Target, an eRF1 domain-containing protein from Mesangiospermae: MEIDQDSGKFFYGLNDTMNALEMGAIKILIIWEDLDMNRFVLKNSKTNGIVIKILNKEEEADKQNFEDLTNSADLEIQERMTLVEWLLDEYKKFGCSLEIVTDKSHEGSQFCEGFGGIGGILRYQLDVGLLDEDYSE

Starting nanobody, numbered sequentially along its chain: EVQLVESGGGQVETGGSLRLSCQASGSIDDIIKMAWFRQRPGKEREFVATIGTISGIATYGSSVKGRFTISRDNAKSTVYLQMNSLKPEDTAVYYCYAIVLGGSSWGQGTQVTVSS

All structures and binding effects here were computed from predictions of the interface, and none was measured.

## Candidate 1

The first mutations were Ile32→Leu in CDR1 and Ser55→Thr in CDR2. Ile32 lay against target Glu22 and Phe94, while Ser55 touched target Trp86, hydrogen-bonded to Glu22 and made a backbone hydrogen bond with Arg39.

The predicted effect was strongly positive, and both were carried forward. Leu32 kept the same partners, and Thr55 retained the serine's contacts while adding packing against Glu22 and Phe94. Its extra methyl plausibly filled space beside the target's aromatic rings, although neither mutation was tried alone.

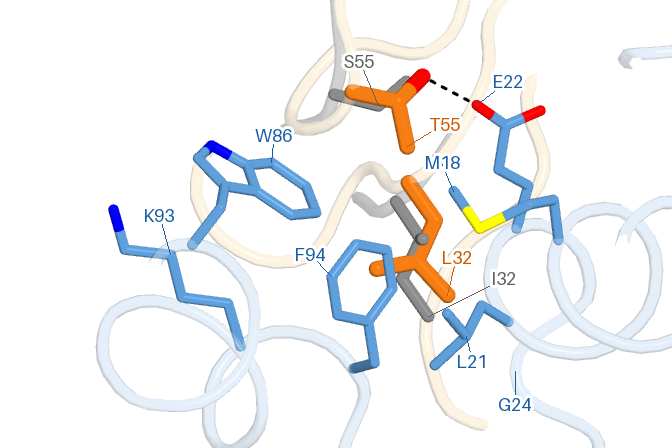
Ser55→Thr and Ile32→Leu, with old side chains gray, new ones orange, and target residues including Glu22, Trp86 and Phe94 blue. Only one of the repeated predictions is pictured each time, with dashes for its possible hydrogen bonds; the text follows the consensus of the predictions, so the two can differ.

## Candidate 2

Ala35→Arg changed a residue with no steady target contact, and Leu101→Asn changed one resting on target Gly95. The calculation strongly disfavored the pair and found no reliable binding mode. An arginine may have crowded the nanobody's loops, or asparagine may have been too polar for leucine's place.

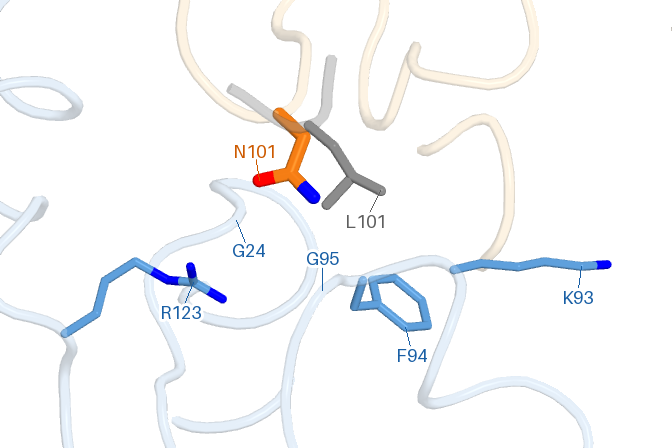
Leu101→Asn near target Lys93, Phe94 and Gly95.

## Candidate 3

Next came Leu32→Asn, Ile54→Arg and Ile57→Lys. On the target, Leu32 had touched Glu22 and Phe94, Ile54 had covered Trp86, Lys93 and Phe94, and Ile57 had met Ile52.

The predicted effect was sharply negative, with no dependable placement of the nanobody. Making three hydrophobic contacts polar or charged probably removed much of the packing.

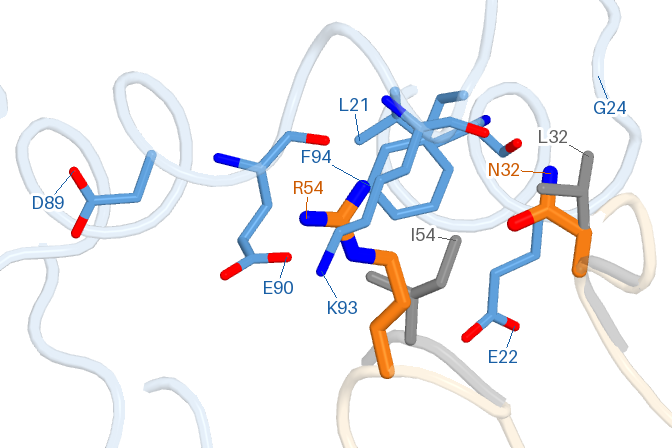
Leu32→Asn and Ile54→Arg, overlaid on the earlier pose beside target Glu22, Lys93 and Phe94.

## Candidate 4

Gly56→Trp was paired with Val100→Ala. Gly56 only grazed target Arg39 and Ile52, and Val100 had no consistent partner.

This candidate was favored by the calculation and became the best design so far. Trp56 lay against Val41 and Ile52 on the target's strands, while Ala100 made no steady contact. The indole likely covered hydrophobic surface that glycine could not reach, though an indirect contribution from Ala100 remained possible.

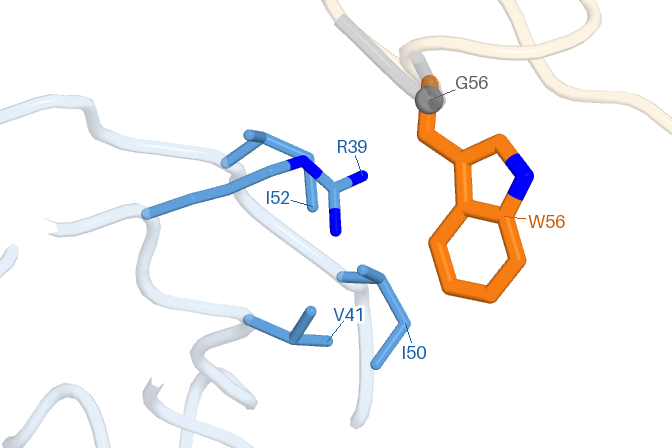
Gly56→Trp beside target Arg39, Val41, Ile50 and Ile52.

## Candidate 5

Gly52→Tyr and Thr55→Tyr both changed CDR2. The binder's Gly52 brushed target Glu22, and Thr55 contacted Glu22, Arg39, Trp86 and Phe94.

The pair was heavily disfavored, and the predicted complex became uncertain. Two large rings probably did not fit where the loop approached Glu22 so closely.

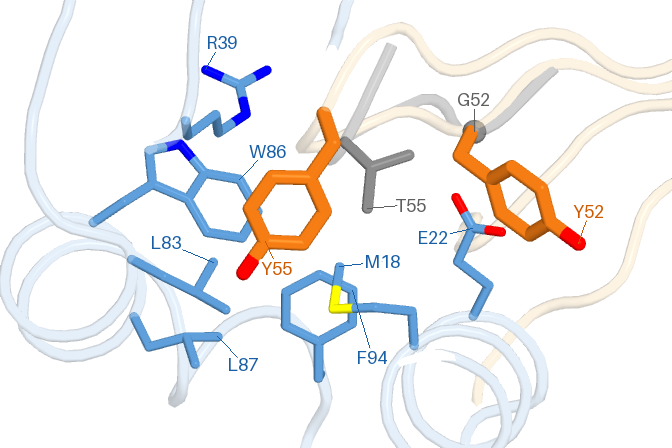
Thr55→Tyr and Gly52→Tyr, superimposed on the earlier pose near target Glu22, Arg39 and Trp86.

## Candidate 6

This candidate combined Thr53→Ile, Ile99→Thr and Ser104→Glu. Of the old residues, only Ile99 had a steady partner, target Met23.

The predicted effect was neutral, so the mutations were not kept. Thr99 hydrogen-bonded to the backbone of target Glu22, but the Met23 packing disappeared, as did a salt bridge from binder Lys33 to Glu22. The gains and losses may have cancelled.

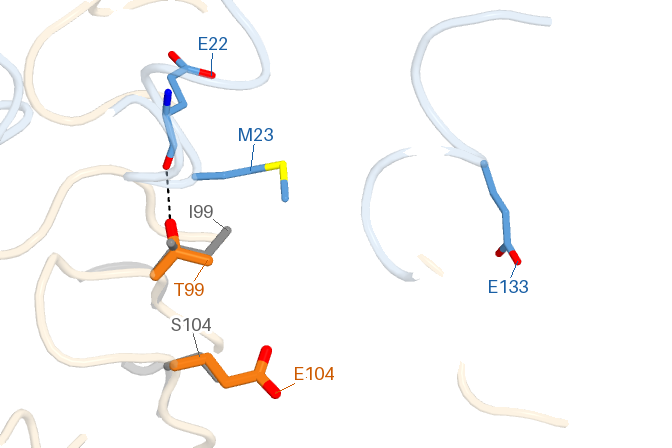
Ile99→Thr and Ser104→Glu with target Glu22, Met23 and Glu133.

## Candidate 7

Leu32→Ser, Lys33→Leu and Ile99→Leu came together. Leu32 had touched target Glu22 and Phe94, Lys33 had packed and formed a salt bridge with Glu22, and Ile99 had rested on Met23.

The calculation strongly disfavored the set and could not settle on a binding mode. Losing both hydrophobic bulk and a complementary charge around Glu22 was a plausible cause.

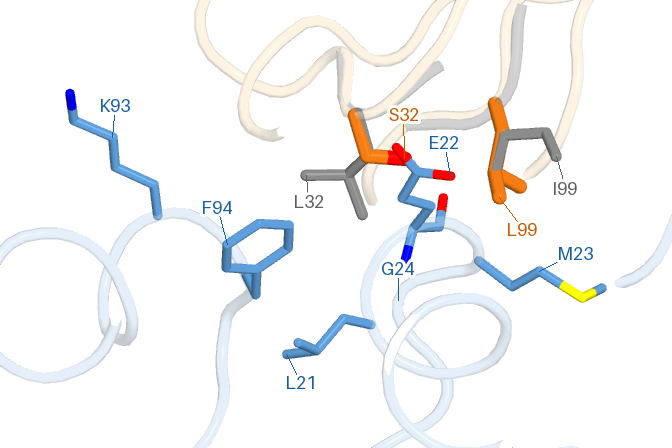
Leu32→Ser and Ile99→Leu, laid onto the earlier pose near target Glu22, Met23 and Phe94.

## Candidate 8

Thr53→Ile and Ile99→Thr returned, now with Ala58→Ile. Neither Thr53 nor Ala58 steadily touched the target, whereas Ile99 met its Met23.

The predicted effect was positive, and all three entered the best design so far. Thr99 bonded to the Glu22 backbone while keeping the Met23 contact, and binder Leu101 gained packing on target Phe94. The Lys33 salt bridge was again lost.

Compared with candidate 6, this one had Ile58 and lacked Glu104. Neither made steady contact, nor did Ile53, so the difference may have arisen indirectly through loop positioning.

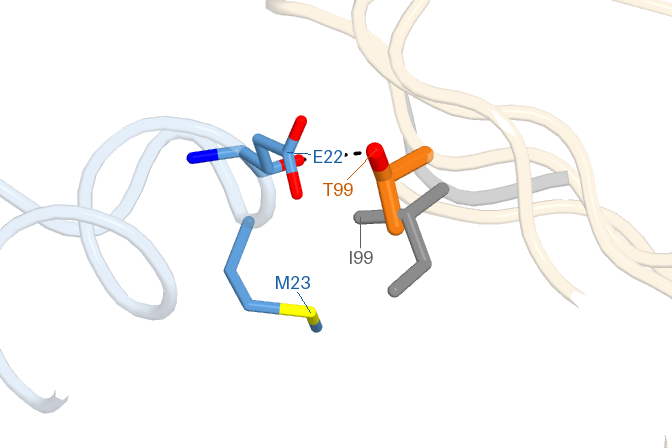
Ile99→Thr beside target Glu22 and Met23.

## Candidate 9

Leu32→Arg altered the contact with target Glu22 and Phe94, and Thr99→His altered the one with Met23 and the Glu22 backbone. A large negative effect was predicted, with no trustworthy arrangement of the complex. Arginine may have suited Phe94 poorly despite the nearby acid, and histidine may not have matched threonine's short hydrogen-bonding reach.

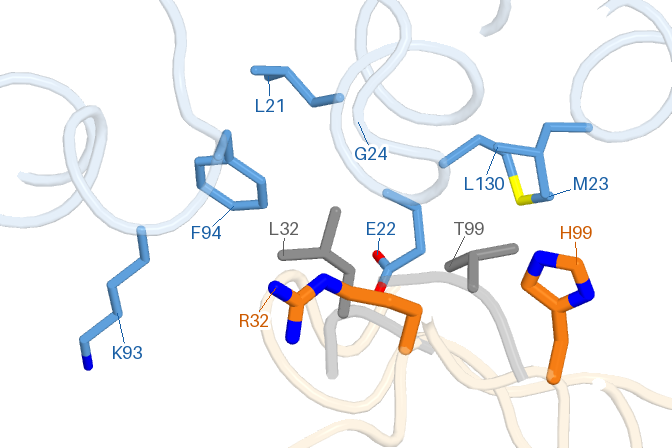
Leu32→Arg and Thr99→His near target Glu22, Met23 and Phe94.

## Candidate 10

Leu32→Trp and Leu101→Tyr replaced two leucines that touched target Phe94, with Leu32 also meeting Glu22. The calculation came out heavily against them and left the nanobody's position unresolved. Crowding around Phe94 seemed likely, perhaps mostly from the larger tryptophan.

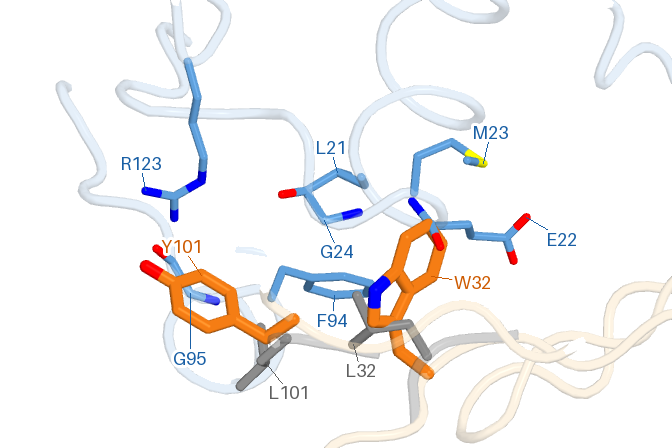
Leu32→Trp and Leu101→Tyr, overlaid on the earlier pose by target Glu22, Phe94 and Gly95.

## Candidate 11

The mutations were Thr55→His and Thr99→Ser. Thr55 sat among target Glu22, Arg39, Trp86 and Phe94, and Thr99 engaged Met23 and the Glu22 backbone.

The predicted effect was strongly negative. Both positions kept their hydrogen bonds, and binder Lys33 regained its salt bridge. However, His55 lost Phe94 while picking up target Met18, and Ser99 lost Met23. This suggested that polar contacts alone were insufficient, and that the close packing of one or both threonines mattered.

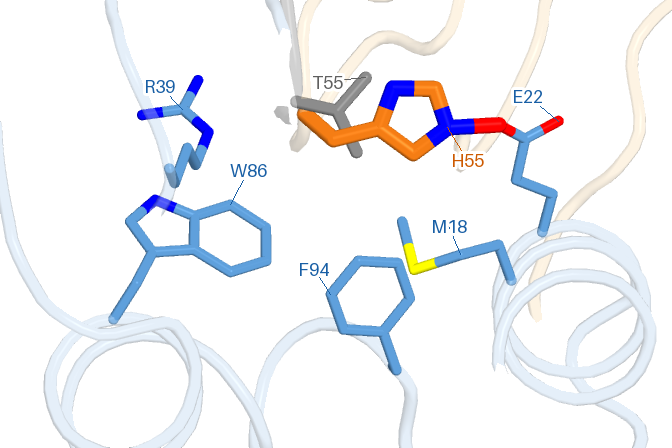
Thr55→His among target Met18, Glu22, Arg39, Trp86 and Phe94.

## Candidate 12

Thr50→Pro and Gly52→Val changed binder residues with little direct contact, only the glycine skimming target Glu22. They were strongly disfavored, and no convincing complex emerged. The contacts explained little, but proline could have distorted the strand leading into the loop, and valine may have needed more room than was available.

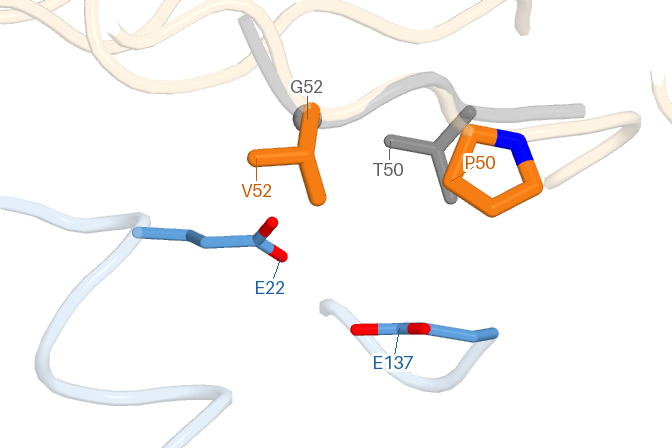
Thr50→Pro and Gly52→Val, placed on the earlier pose with target Glu22 and Glu137.

## Candidate 13

Thr55→Arg replaced the residue nestled against target Glu22, Trp86 and Phe94, while Ile57→Leu changed a contact with target Ile52. The calculation disfavored this by a wide margin and gave no reliable placement. Arginine was probably too long for the site, consistent with the other bulky replacements at 55, though Leu57 could have contributed.

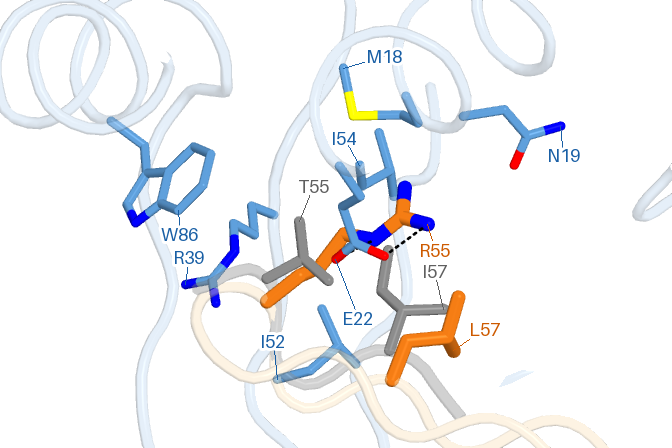
Thr55→Arg and Ile57→Leu near target Glu22, Arg39, Ile52 and Trp86.

## Candidate 14

This candidate carried Leu32→Ile, Ile57→Gly and Leu101→Tyr. On the target, Leu32 had met Glu22 and Phe94, Ile57 had met Ile52, and Leu101 had met Phe94.

The predicted effect was large and negative. Ile32 kept the same partners and Tyr101 touched Phe94 and Gly95, but Gly57 hardly reached Ile52. Losing that side chain was the most visible explanation, although a cost from tyrosine could not be excluded.

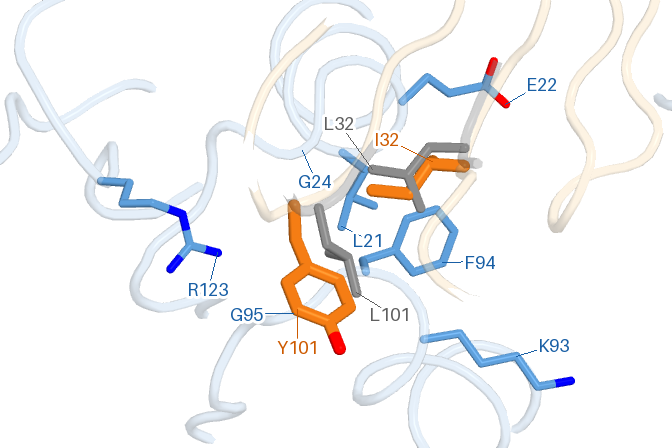
Leu32→Ile and Leu101→Tyr beside target Glu22, Phe94 and Gly95.

## Candidate 15

Thr99→Tyr was combined with Leu101→Val. Thr99 had engaged target Met23 and the Glu22 backbone, and Leu101 had leaned on Phe94.

The pair was strongly disfavored by the calculation. Tyr99 touched target Met23 and Tyr135 but made no bond to the backbone, while Val101 reached Phe94 and Gly95. The added packing apparently could not replace a compact, well-placed hydroxyl.

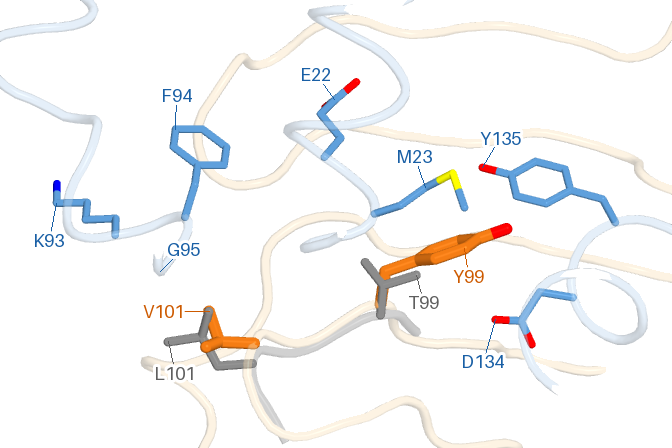
Thr99→Tyr and Leu101→Val with target Glu22, Met23, Phe94 and Tyr135.

## Candidate 16

Leu32→Ile and Leu101→Ile changed the branching of two residues on target Phe94, the first also touching Glu22. Predicted binding was essentially unchanged, and the leucines stayed.

Both isoleucines preserved those contacts, and Ile101 added target Gly95, so similar aliphatic shapes seemed acceptable. This also hinted that Ile32 was not the main problem in candidate 14, and that Thr55 mattered more than Leu32 in candidate 1.

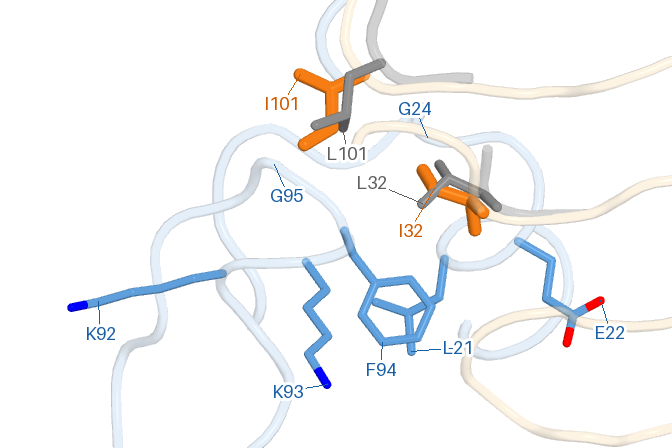
Leu32→Ile and Leu101→Ile near target Glu22, Phe94 and Gly95.

## The final design and what the predictions favored

Candidate 8 was the best overall and was strongly favored over the start. It carried Ile32→Leu, Thr53→Ile, Ser55→Thr, Gly56→Trp, Ala58→Ile, Ile99→Thr and Val100→Ala.

Final sequence: EVQLVESGGGQVETGGSLRLSCQASGSIDDILKMAWFRQRPGKEREFVATIGIITWIITYGSSVKGRFTISRDNAKSTVYLQMNSLKPEDTAVYYCYATALGGSSWGQGTQVTVSS

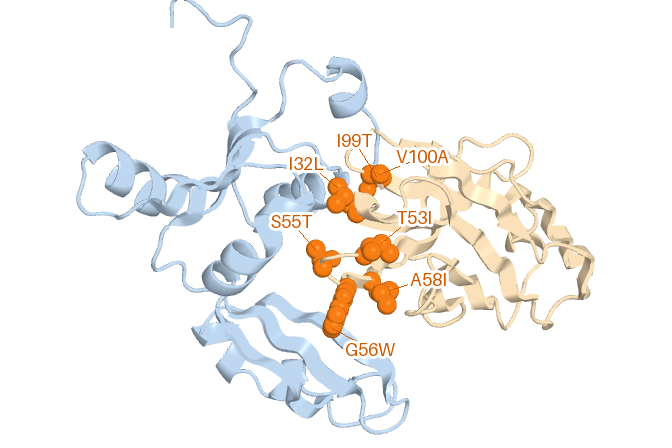
The final complex, with the target pale blue, the binder pale orange and side chains that differ from the start as orange spheres.

The predictions favored aliphatic side chains around target Phe94, supplied by binder Leu32, Ile54 and Leu101, with isoleucine tolerated at 32 and 101. They also favored hydrophobic cover of target Ile52 by Trp56 and Ile57. Framework Phe47 touched target Ser136 but was never varied.

Around target Glu22, the preference was for threonine at binder positions 55 and 99, each combining a hydrogen bond with close packing. Lys33 also lay against Glu22, although its salt bridge appeared dispensable.

Candidates were disfavored when they put bulk at binder positions 52, 55 or 99, made the hydrophobic contacts polar, placed aromatics at 32 or 101, or removed the side chain at 57. Because mutations always came in groups, these individual preferences remained inferences.